Tuning a nanobody against bacterial thioredoxin

The target, a bacterial thioredoxin: MVLKFTDANFEDEVINSDMPVLVDFWAEWCGPCRMIAPIIERLAIDYLGQVKVGKLNVDENRETAIALGIMSIPTVMIFKDGKVLDTIIGYQPENVFREKIEKALKK

The starting nanobody: QVQLVESGGGLVQAGGSLRLSCAASGSIASYFTPGWYRQAPGKQRELVAAIFRGGSIVYADSVKGRFTLSRDNAKNTVYLQMNSLKPEDTAVYYCNVYGEGDYWGQGTQVTVSS

Here is the predicted structure of the unmutated complex.
Amino acid sequence: MVLKFTDANFEDEVINSDMPVLVDFWAEWCGPCRMIAPIIERLAIDYLGQVKVGKLNVDENRETAIALGIMSIPTVMIFKDGKVLDTIIGYQPENVFREKIEKALKK
Amino acid sequence: QVQLVESGGGLVQAGGSLRLSCAASGSIASYFTPGWYRQAPGKQRELVAAIFRGGSIVYADSVKGRFTLSRDNAKNTVYLQMNSLKPEDTAVYYCNVYGEGDYWGQGTQVTVSS
């Protein structure tokens, strides 16, 4: 299940998470964001219990988007232990996301 | 209105330290998520560190254990202590605060030579 992250819950659910978190930054106006949505849904299923997978709407959650320096969408970030481990900008094939998740699990 | 003044940049040899300061004028006490960002030539601006409203701090992995972000609310100032500097840290560093507006400093150059 793809979680919903917001300005209200980001700190607790992402920054202070006990496991790695993958966050999909998107907006309603972003056509290419729809291309990665099925990838994000598959990752949420495949990594259940190992990685939290969720998304954050950048128009509705400006505080978090600006704090993280989101300059374009789609952007995907992977967080672990209060750090941004990886940033994926633009459309990428599914294996790119999986490689970065596997890297975060080994750290 | 808020104006941000960065200071503390400069030229330093690898392994050295710098302390960046971002002093805010105006009504910054209610602003959230002060942070530092950097941009190297030919690259997109990236997060270095930011303080979230509850006090949690997020760092870029590349500065892990070397940089420390702090704030002094009485002085309306945010600091970035940069230790063990590497040539890869060379960039223009920008301070940002967000509240009713999105405010950026003009940037301060950090150059780390080998």
């Amino acid at each position: 299940m793809v979680l919903k992250f917001t300005d209200a819950n980001f700190e607790d659910e992402v920054i202070n998470s006990d496991m790695p978190v993958l966050v999909d930054f998107w907006a309603e106006w972003c056509g290419p964001c729809r291309m990665i949505a099925p990838i994000i849904e598959r990752l949420a299923i495949d990594y259940l219990g190992q990685v939290k997978v969720g998304k954050l709407n950048v128009d509705e959650n400006r505080e978090t988007a600006i704090a993280l320096g989101i300059m374009s969408i789609p952007t995907v970030m992977i967080f672990k232990d209060g750090k941004v481990l990886d940033t994926i900008i633009g459309y990428q094939p599914e294996n790119v996301f999986r490689e970065k998740i596997e890297k975060a699990l080994k750290k | 209105q808020v104006q941000l003044v960065e200071s503390g940049g400069g030229l330093v040899q690898a392994g050295g330290s710098l302390r960046l300061s971002c002093a805010a004028s105006g009504s910054i006490a209610s602003y959230f998520t002060p942070g530092w960002y950097r941009q190297a030539p030919g690259k997109q601006r990236e997060l270095v560190a930011a303080i979230f409203r509850g006090g949690s701090i997020v760092y870029a992995d590349s500065v892990k254990g070397r940089f420390t972000l702090s704030r002094d609310n009485a002085k309306n100032t945010v600091y970035l202590q940069m230790n063990s500097l590497k040539p890869e840290d060379t960039a223009v560093y920008y301070c940002n605060v967000y509240g009713e507006g999105d405010y950026w400093g003009q940037g301060t150059q950090v150059t780390v030579s080998s």

Residues are numbered sequentially along each chain, without an antibody numbering scheme. All structures and effects on binding here were computed, and none was measured.

The site spanned a helical surface of the target and a neighboring strand. The binder's CDR2 loop lay against target E11, I15 and N16 and formed backbone hydrogen bonds with G82 and V84. CDR1, CDR3 and part of the framework covered the target stretch from R62 to G69. Each variant was built on the best design so far, called the working design.

As a variant of the starting design, I57L with N96Y was predicted to be a weaker binder. Binder position 57 only grazed the target with either side chain. The larger Y96 packed against target I66, but binder Y37 lost its contacts with target A67, so the added bulk may have shifted the fit.

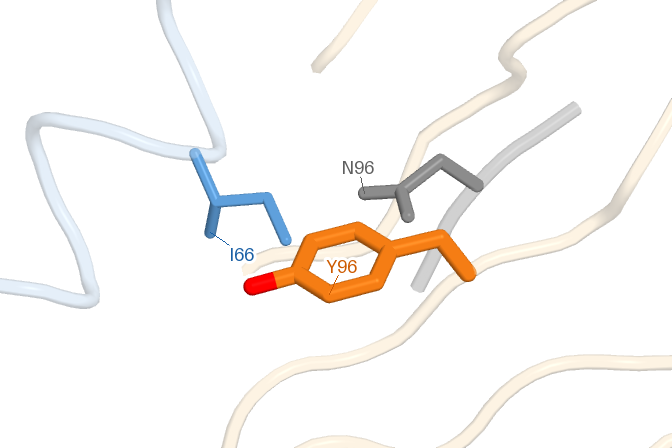
N96Y beside target I66, with the old side chain gray, the new one orange and the target blue, as in all close-ups. Only one of the repeated predictions is pictured each time, with dashes for its possible hydrogen bonds; the text goes by what most predictions agree on, which may be fewer bonds.

For the binder carrying F32N and Y59K, predicted association was favored over the starting design. N32 still touched target E63, and K59 kept the backbone hydrogen bonds to target G82 and V84. Next door, binder V58 gained packing against target L68 and F79, suggesting a snugger hydrophobic fit. Both mutations were carried forward.

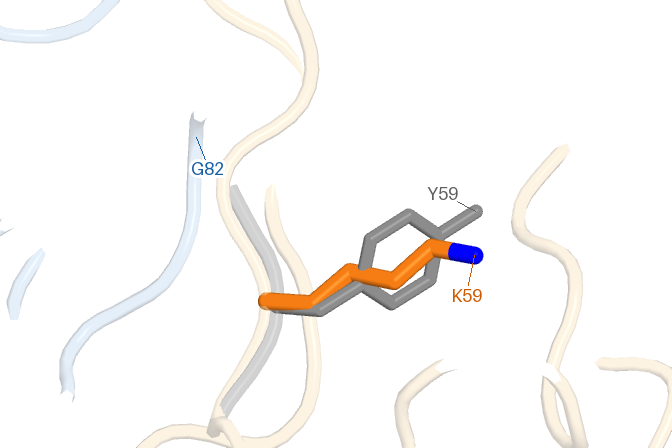
Y59K beside target G82.

The I57L and Y98L variant was no different from the working design in predicted binding, and was not kept. Binder Y98 had rested on target E63 and I66, whereas leucine made no lasting contact. Binder R45 gained a contact with target M71, perhaps offsetting the loss.

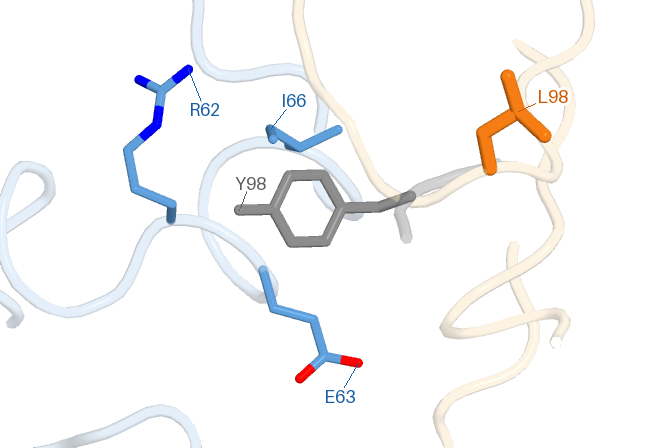
Y98L with target R62, E63 and I66.

The predicted effect of G54S and K59Y on binding was a large reduction. Both binder positions kept their backbone hydrogen bonds, but V58 lost target L68 and F79. That packing had arrived with K59, hinting that tyrosine hinders it. Serine may also have strained a turn suited to flexible glycine.

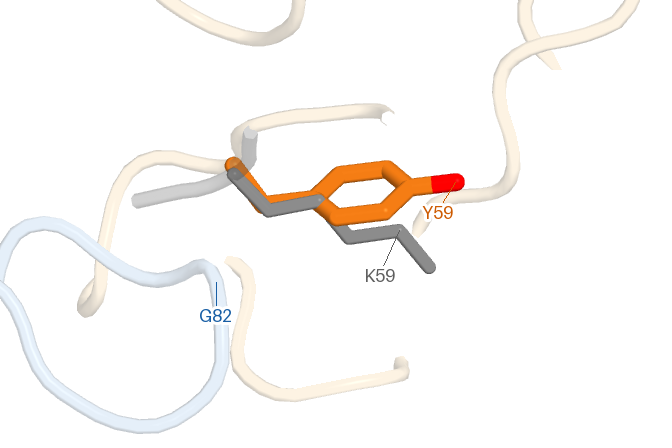
K59Y beside target G82.

As a variant of the working design, S56R with V58R was predicted to be a far weaker binder, with no reliable placement on the target. Binder S56 had hydrogen-bonded to target E11 and N16, while V58 nestled among I15, L68 and F79. Two long, charged side chains probably suited neither the close polar fit nor the greasy patch.

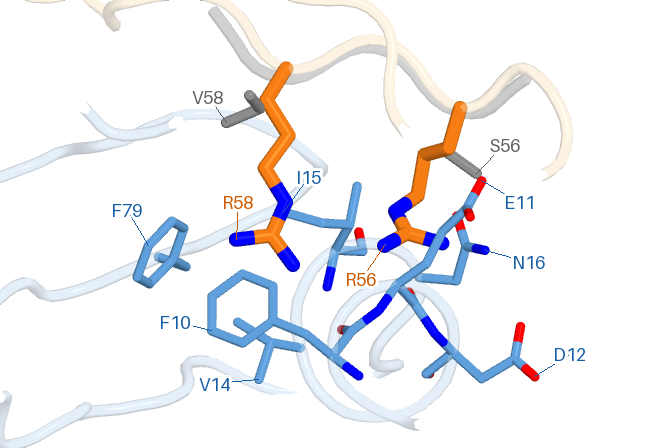
S56R and V58R laid onto the earlier pose, near target E11, I15, N16 and F79.

With F52M and D102S, computed association was favored over the working design, and both were kept. Binder F52 had touched target F10, E11, I15, T64 and A67, yet methionine touched only E11. S102 packed on target I66 as aspartate had. The contacts do not explain the gain, though a flexible side chain at 52 or one less negative charge near target E63 might have helped.

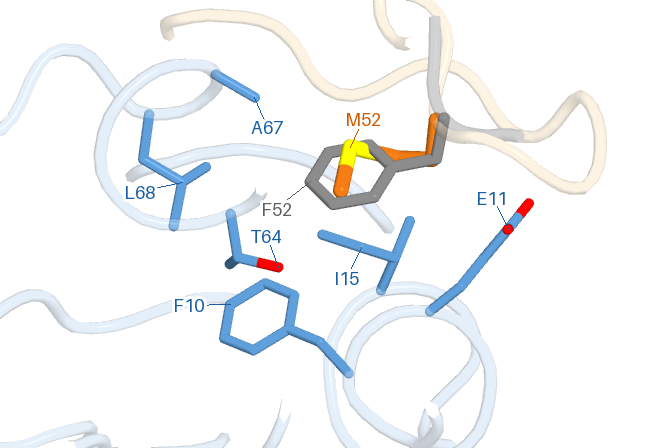
F52M with target F10, E11, I15, T64, A67 and L68.

The Y98H and S102R variant was a weaker predicted binder than the working design. Binder Y98 had covered target R62, E63 and I66, while the smaller histidine only brushed I66. R102 put a positive charge near target R62, so both lost packing and repulsion were plausible costs.

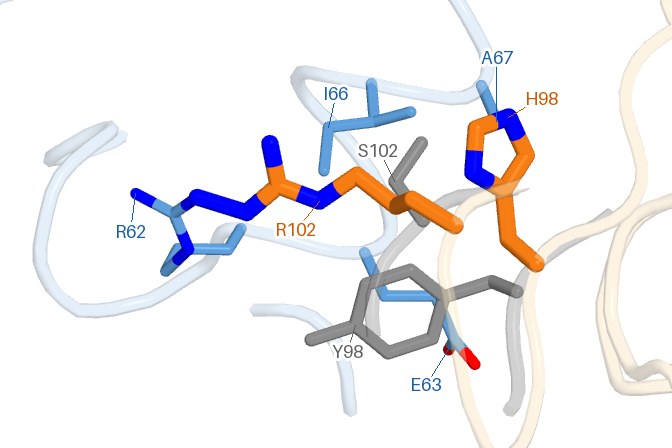
Y98H and S102R with target R62, E63, I66 and A67.

The computed effect of N32Y and Y98N was a reduction in binding. Binder Y32 kept the packing against target E63 but lost asparagine's hydrogen bond to it. N98 reached only target I66, giving up R62 and E63. Either loss could have mattered.

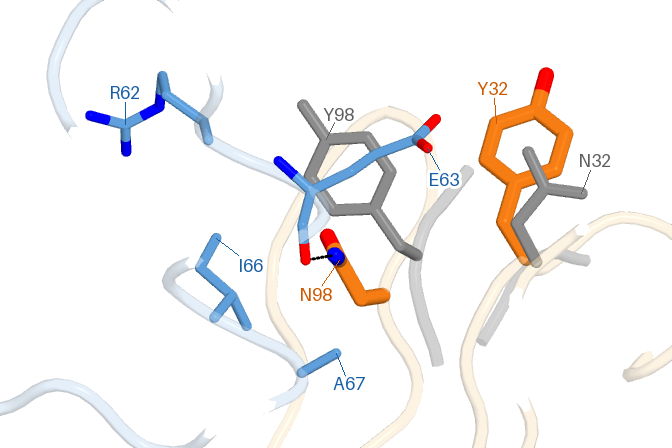
N32Y and Y98N with target R62, E63, I66 and A67.

M52F with Y98N was likewise expected to bind more weakly than the working design. Phenylalanine restored broad contact with the target, including F10, I15 and L68, but binder V58 lost target I15 and N98 had no stable partner. More contact at 52 was not enough to make the pair an improvement.

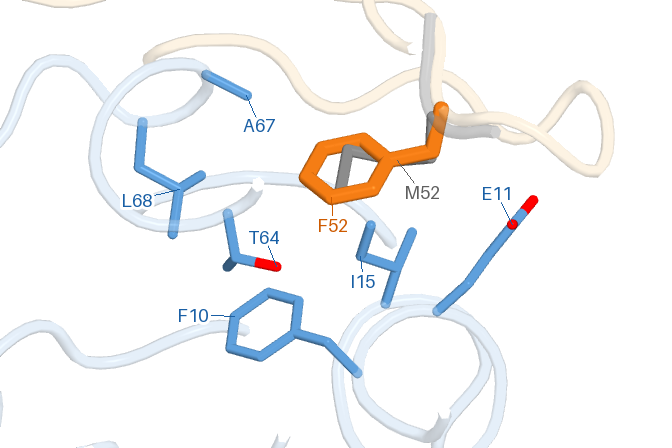
M52F with target F10, E11, I15, T64, A67 and L68.

For the binder carrying Y98N and G101R, modelled association was disfavored relative to the working design. Binder position 101 had no lasting target contact as either residue, and N98 again reached only target I66. As the mutation shared by three weaker variants, Y98N was the likely liability.

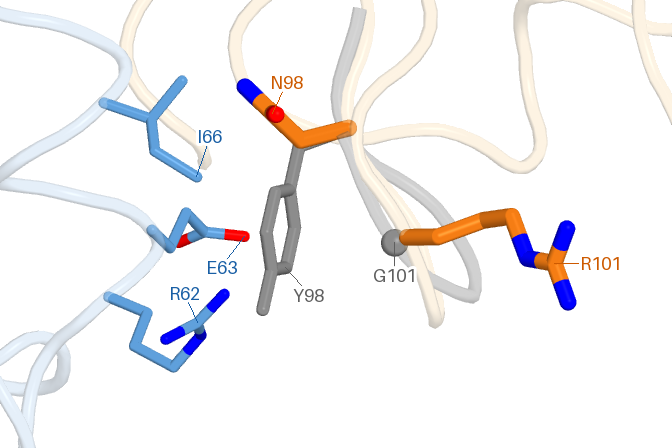
Y98N and G101R with target R62, E63 and I66.

The K59P and Y98W variant was predicted to bind far more weakly than the working design, and its position on the target was uncertain. Proline lacks a backbone NH, so it could have broken binder residue 59's pairing with target G82 and V84. Tryptophan may also have been too bulky for tyrosine's place over target R62, E63 and I66.

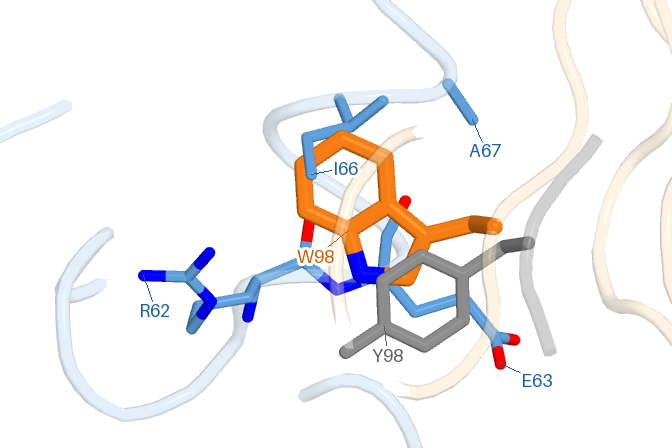
Y98W laid onto the earlier pose, with target R62, E63, I66 and A67.

The predicted effect of N32Y and P34L was an improvement, and both joined the working design. Binder Y32 again packed on target E63 without the hydrogen bond, and position 34 made no steady contact before or after. Binder M52 gained target A67, and R53 added packing on E63. Removing proline may have let the loops settle, though neither mutation was tested alone.

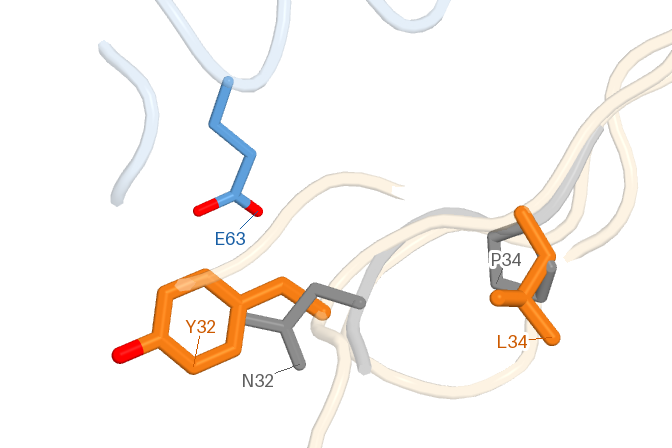
N32Y and P34L with target E63.

Y32M with S56Y was expected to be a far weaker binder than the working design, and no dependable pose emerged. Methionine replaced the binder's ring against target E63, while tyrosine put a large ring where serine had bonded to target E11 and N16. Together with the arginine variant, this suggested little room at 56.

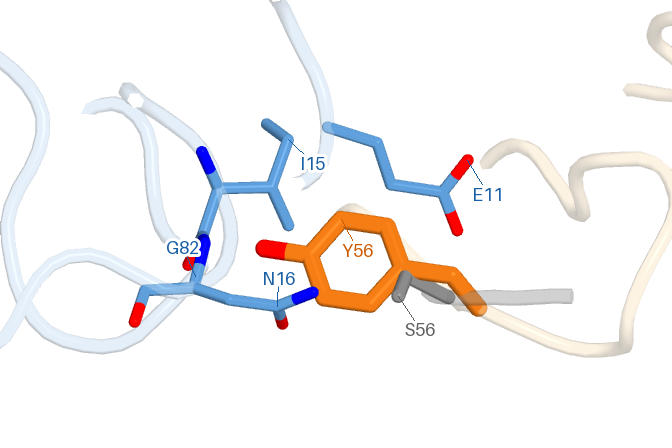
S56Y laid onto the earlier pose, with target E11, I15, N16 and G82.

With R53P and I57T, predicted association was strongly disfavored, again without a trustworthy pose. Binder I57 had only skimmed target I15 and G82, whereas R53 had formed a salt bridge with target E63. Proline removes that charge and constrains the loop, making it the likelier cause.

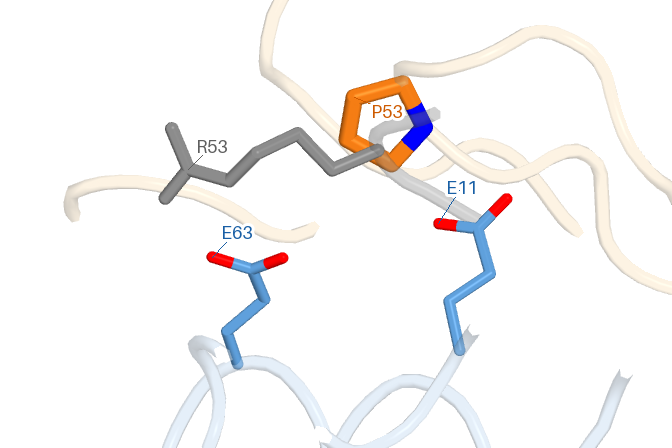
R53P laid onto the earlier pose, with target E11 and E63.

The V58L and N96F variant was a far weaker predicted binder than the working design. Binder L58 kept valine's partners and also reached target G82, K83 and V84. F96 packed against target A67, while binder T33 and Y37 lost their hold on it. Y37 had also lost A67 in the N96Y variant, suggesting that a ring at 96 displaces useful contacts.

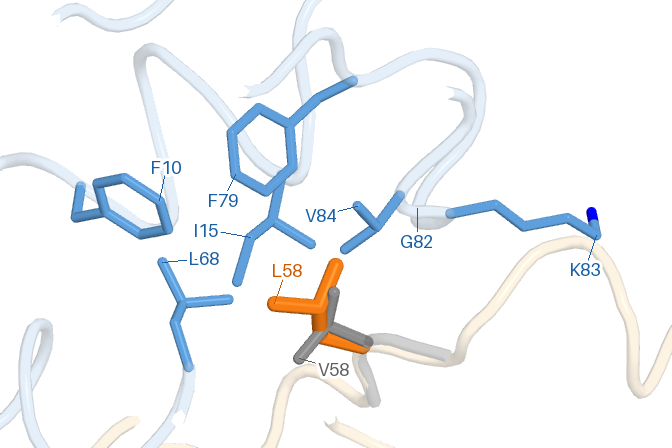
V58L with target I15, L68, F79, G82, K83 and V84.

The computed effect of R53Q and Y98A was a large reduction in binding, with no convincing pose. Glutamine cannot form the binder's salt bridge to target E63, and alanine is too short to cover target R62, E63 and I66. The pair probably stripped support from both sides of E63.

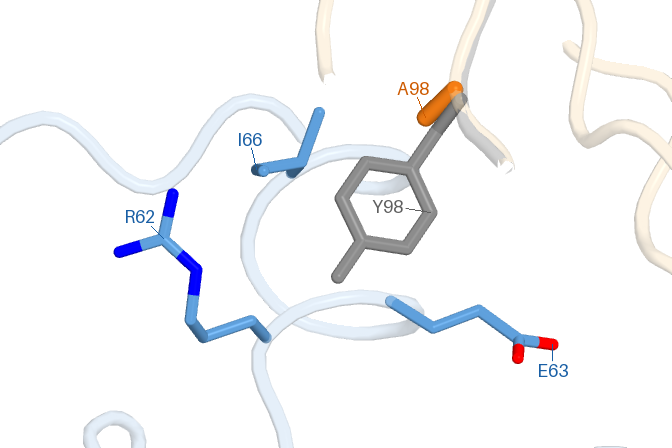
Y98A laid onto the earlier pose, with target R62, E63 and I66.

S56G with Y98F was predicted to bind far more weakly than the working design. Binder G56 kept its backbone hydrogen bond to target E11 but lost serine's side-chain bonds to E11 and N16, and binder M52 and G55 also let go of E11. F98 retained target E63 and I66, losing only R62. The unravelling around E11 seemed the greater cost.

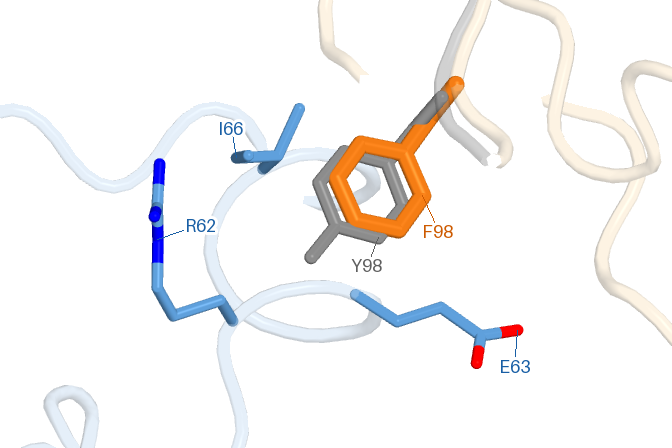
Y98F with target R62, E63 and I66.

The best design overall carried F32Y, P34L, F52M, Y59K and D102S. It had a confidently modelled interface and was predicted to bind far better than the start.

Its sequence: QVQLVESGGGLVQAGGSLRLSCAASGSIASYYTLGWYRQAPGKQRELVAAIMRGGSIVKADSVKGRFTLSRDNAKNTVYLQMNSLKPEDTAVYYCNVYGEGSYWGQGTQVTVSS

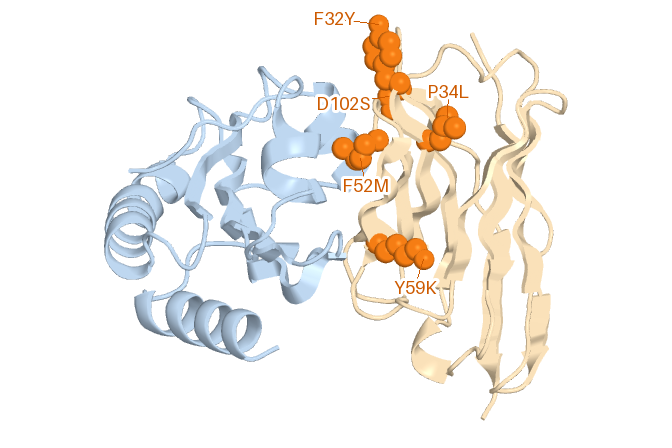
The final complex, with the target pale blue, the binder pale orange and side chains that differ from the start as orange spheres.

For this target, the predictions favor a compact CDR2 turn, with binder G54, G55 and a small hydroxyl-bearing S56 hydrogen-bonding to target E11, and S56 also reaching N16. They favor a positive R53 against target E63, a modest hydrophobic V58 among target I15, L68 and F79, and a backbone at 59 free to pair with target G82 and V84, with lysine there in the best design. Tyrosine at binder 98 suited target R62, E63 and I66, although one leucine variant broke even. Binder Y32, L34, M52 and S102 belonged to improved pairs, so their individual worth remains uncertain.

With the same caution about paired mutations, the predictions argue against rings at binder 96 that may crowd Y37 away from target A67, bulk or glycine at 56, larger side chains at 58, proline at 53 or 59, and a positive charge at 102 beside target R62. Keeping the existing hydrogen bonds and salt bridge intact appeared to matter more than touching additional target residues.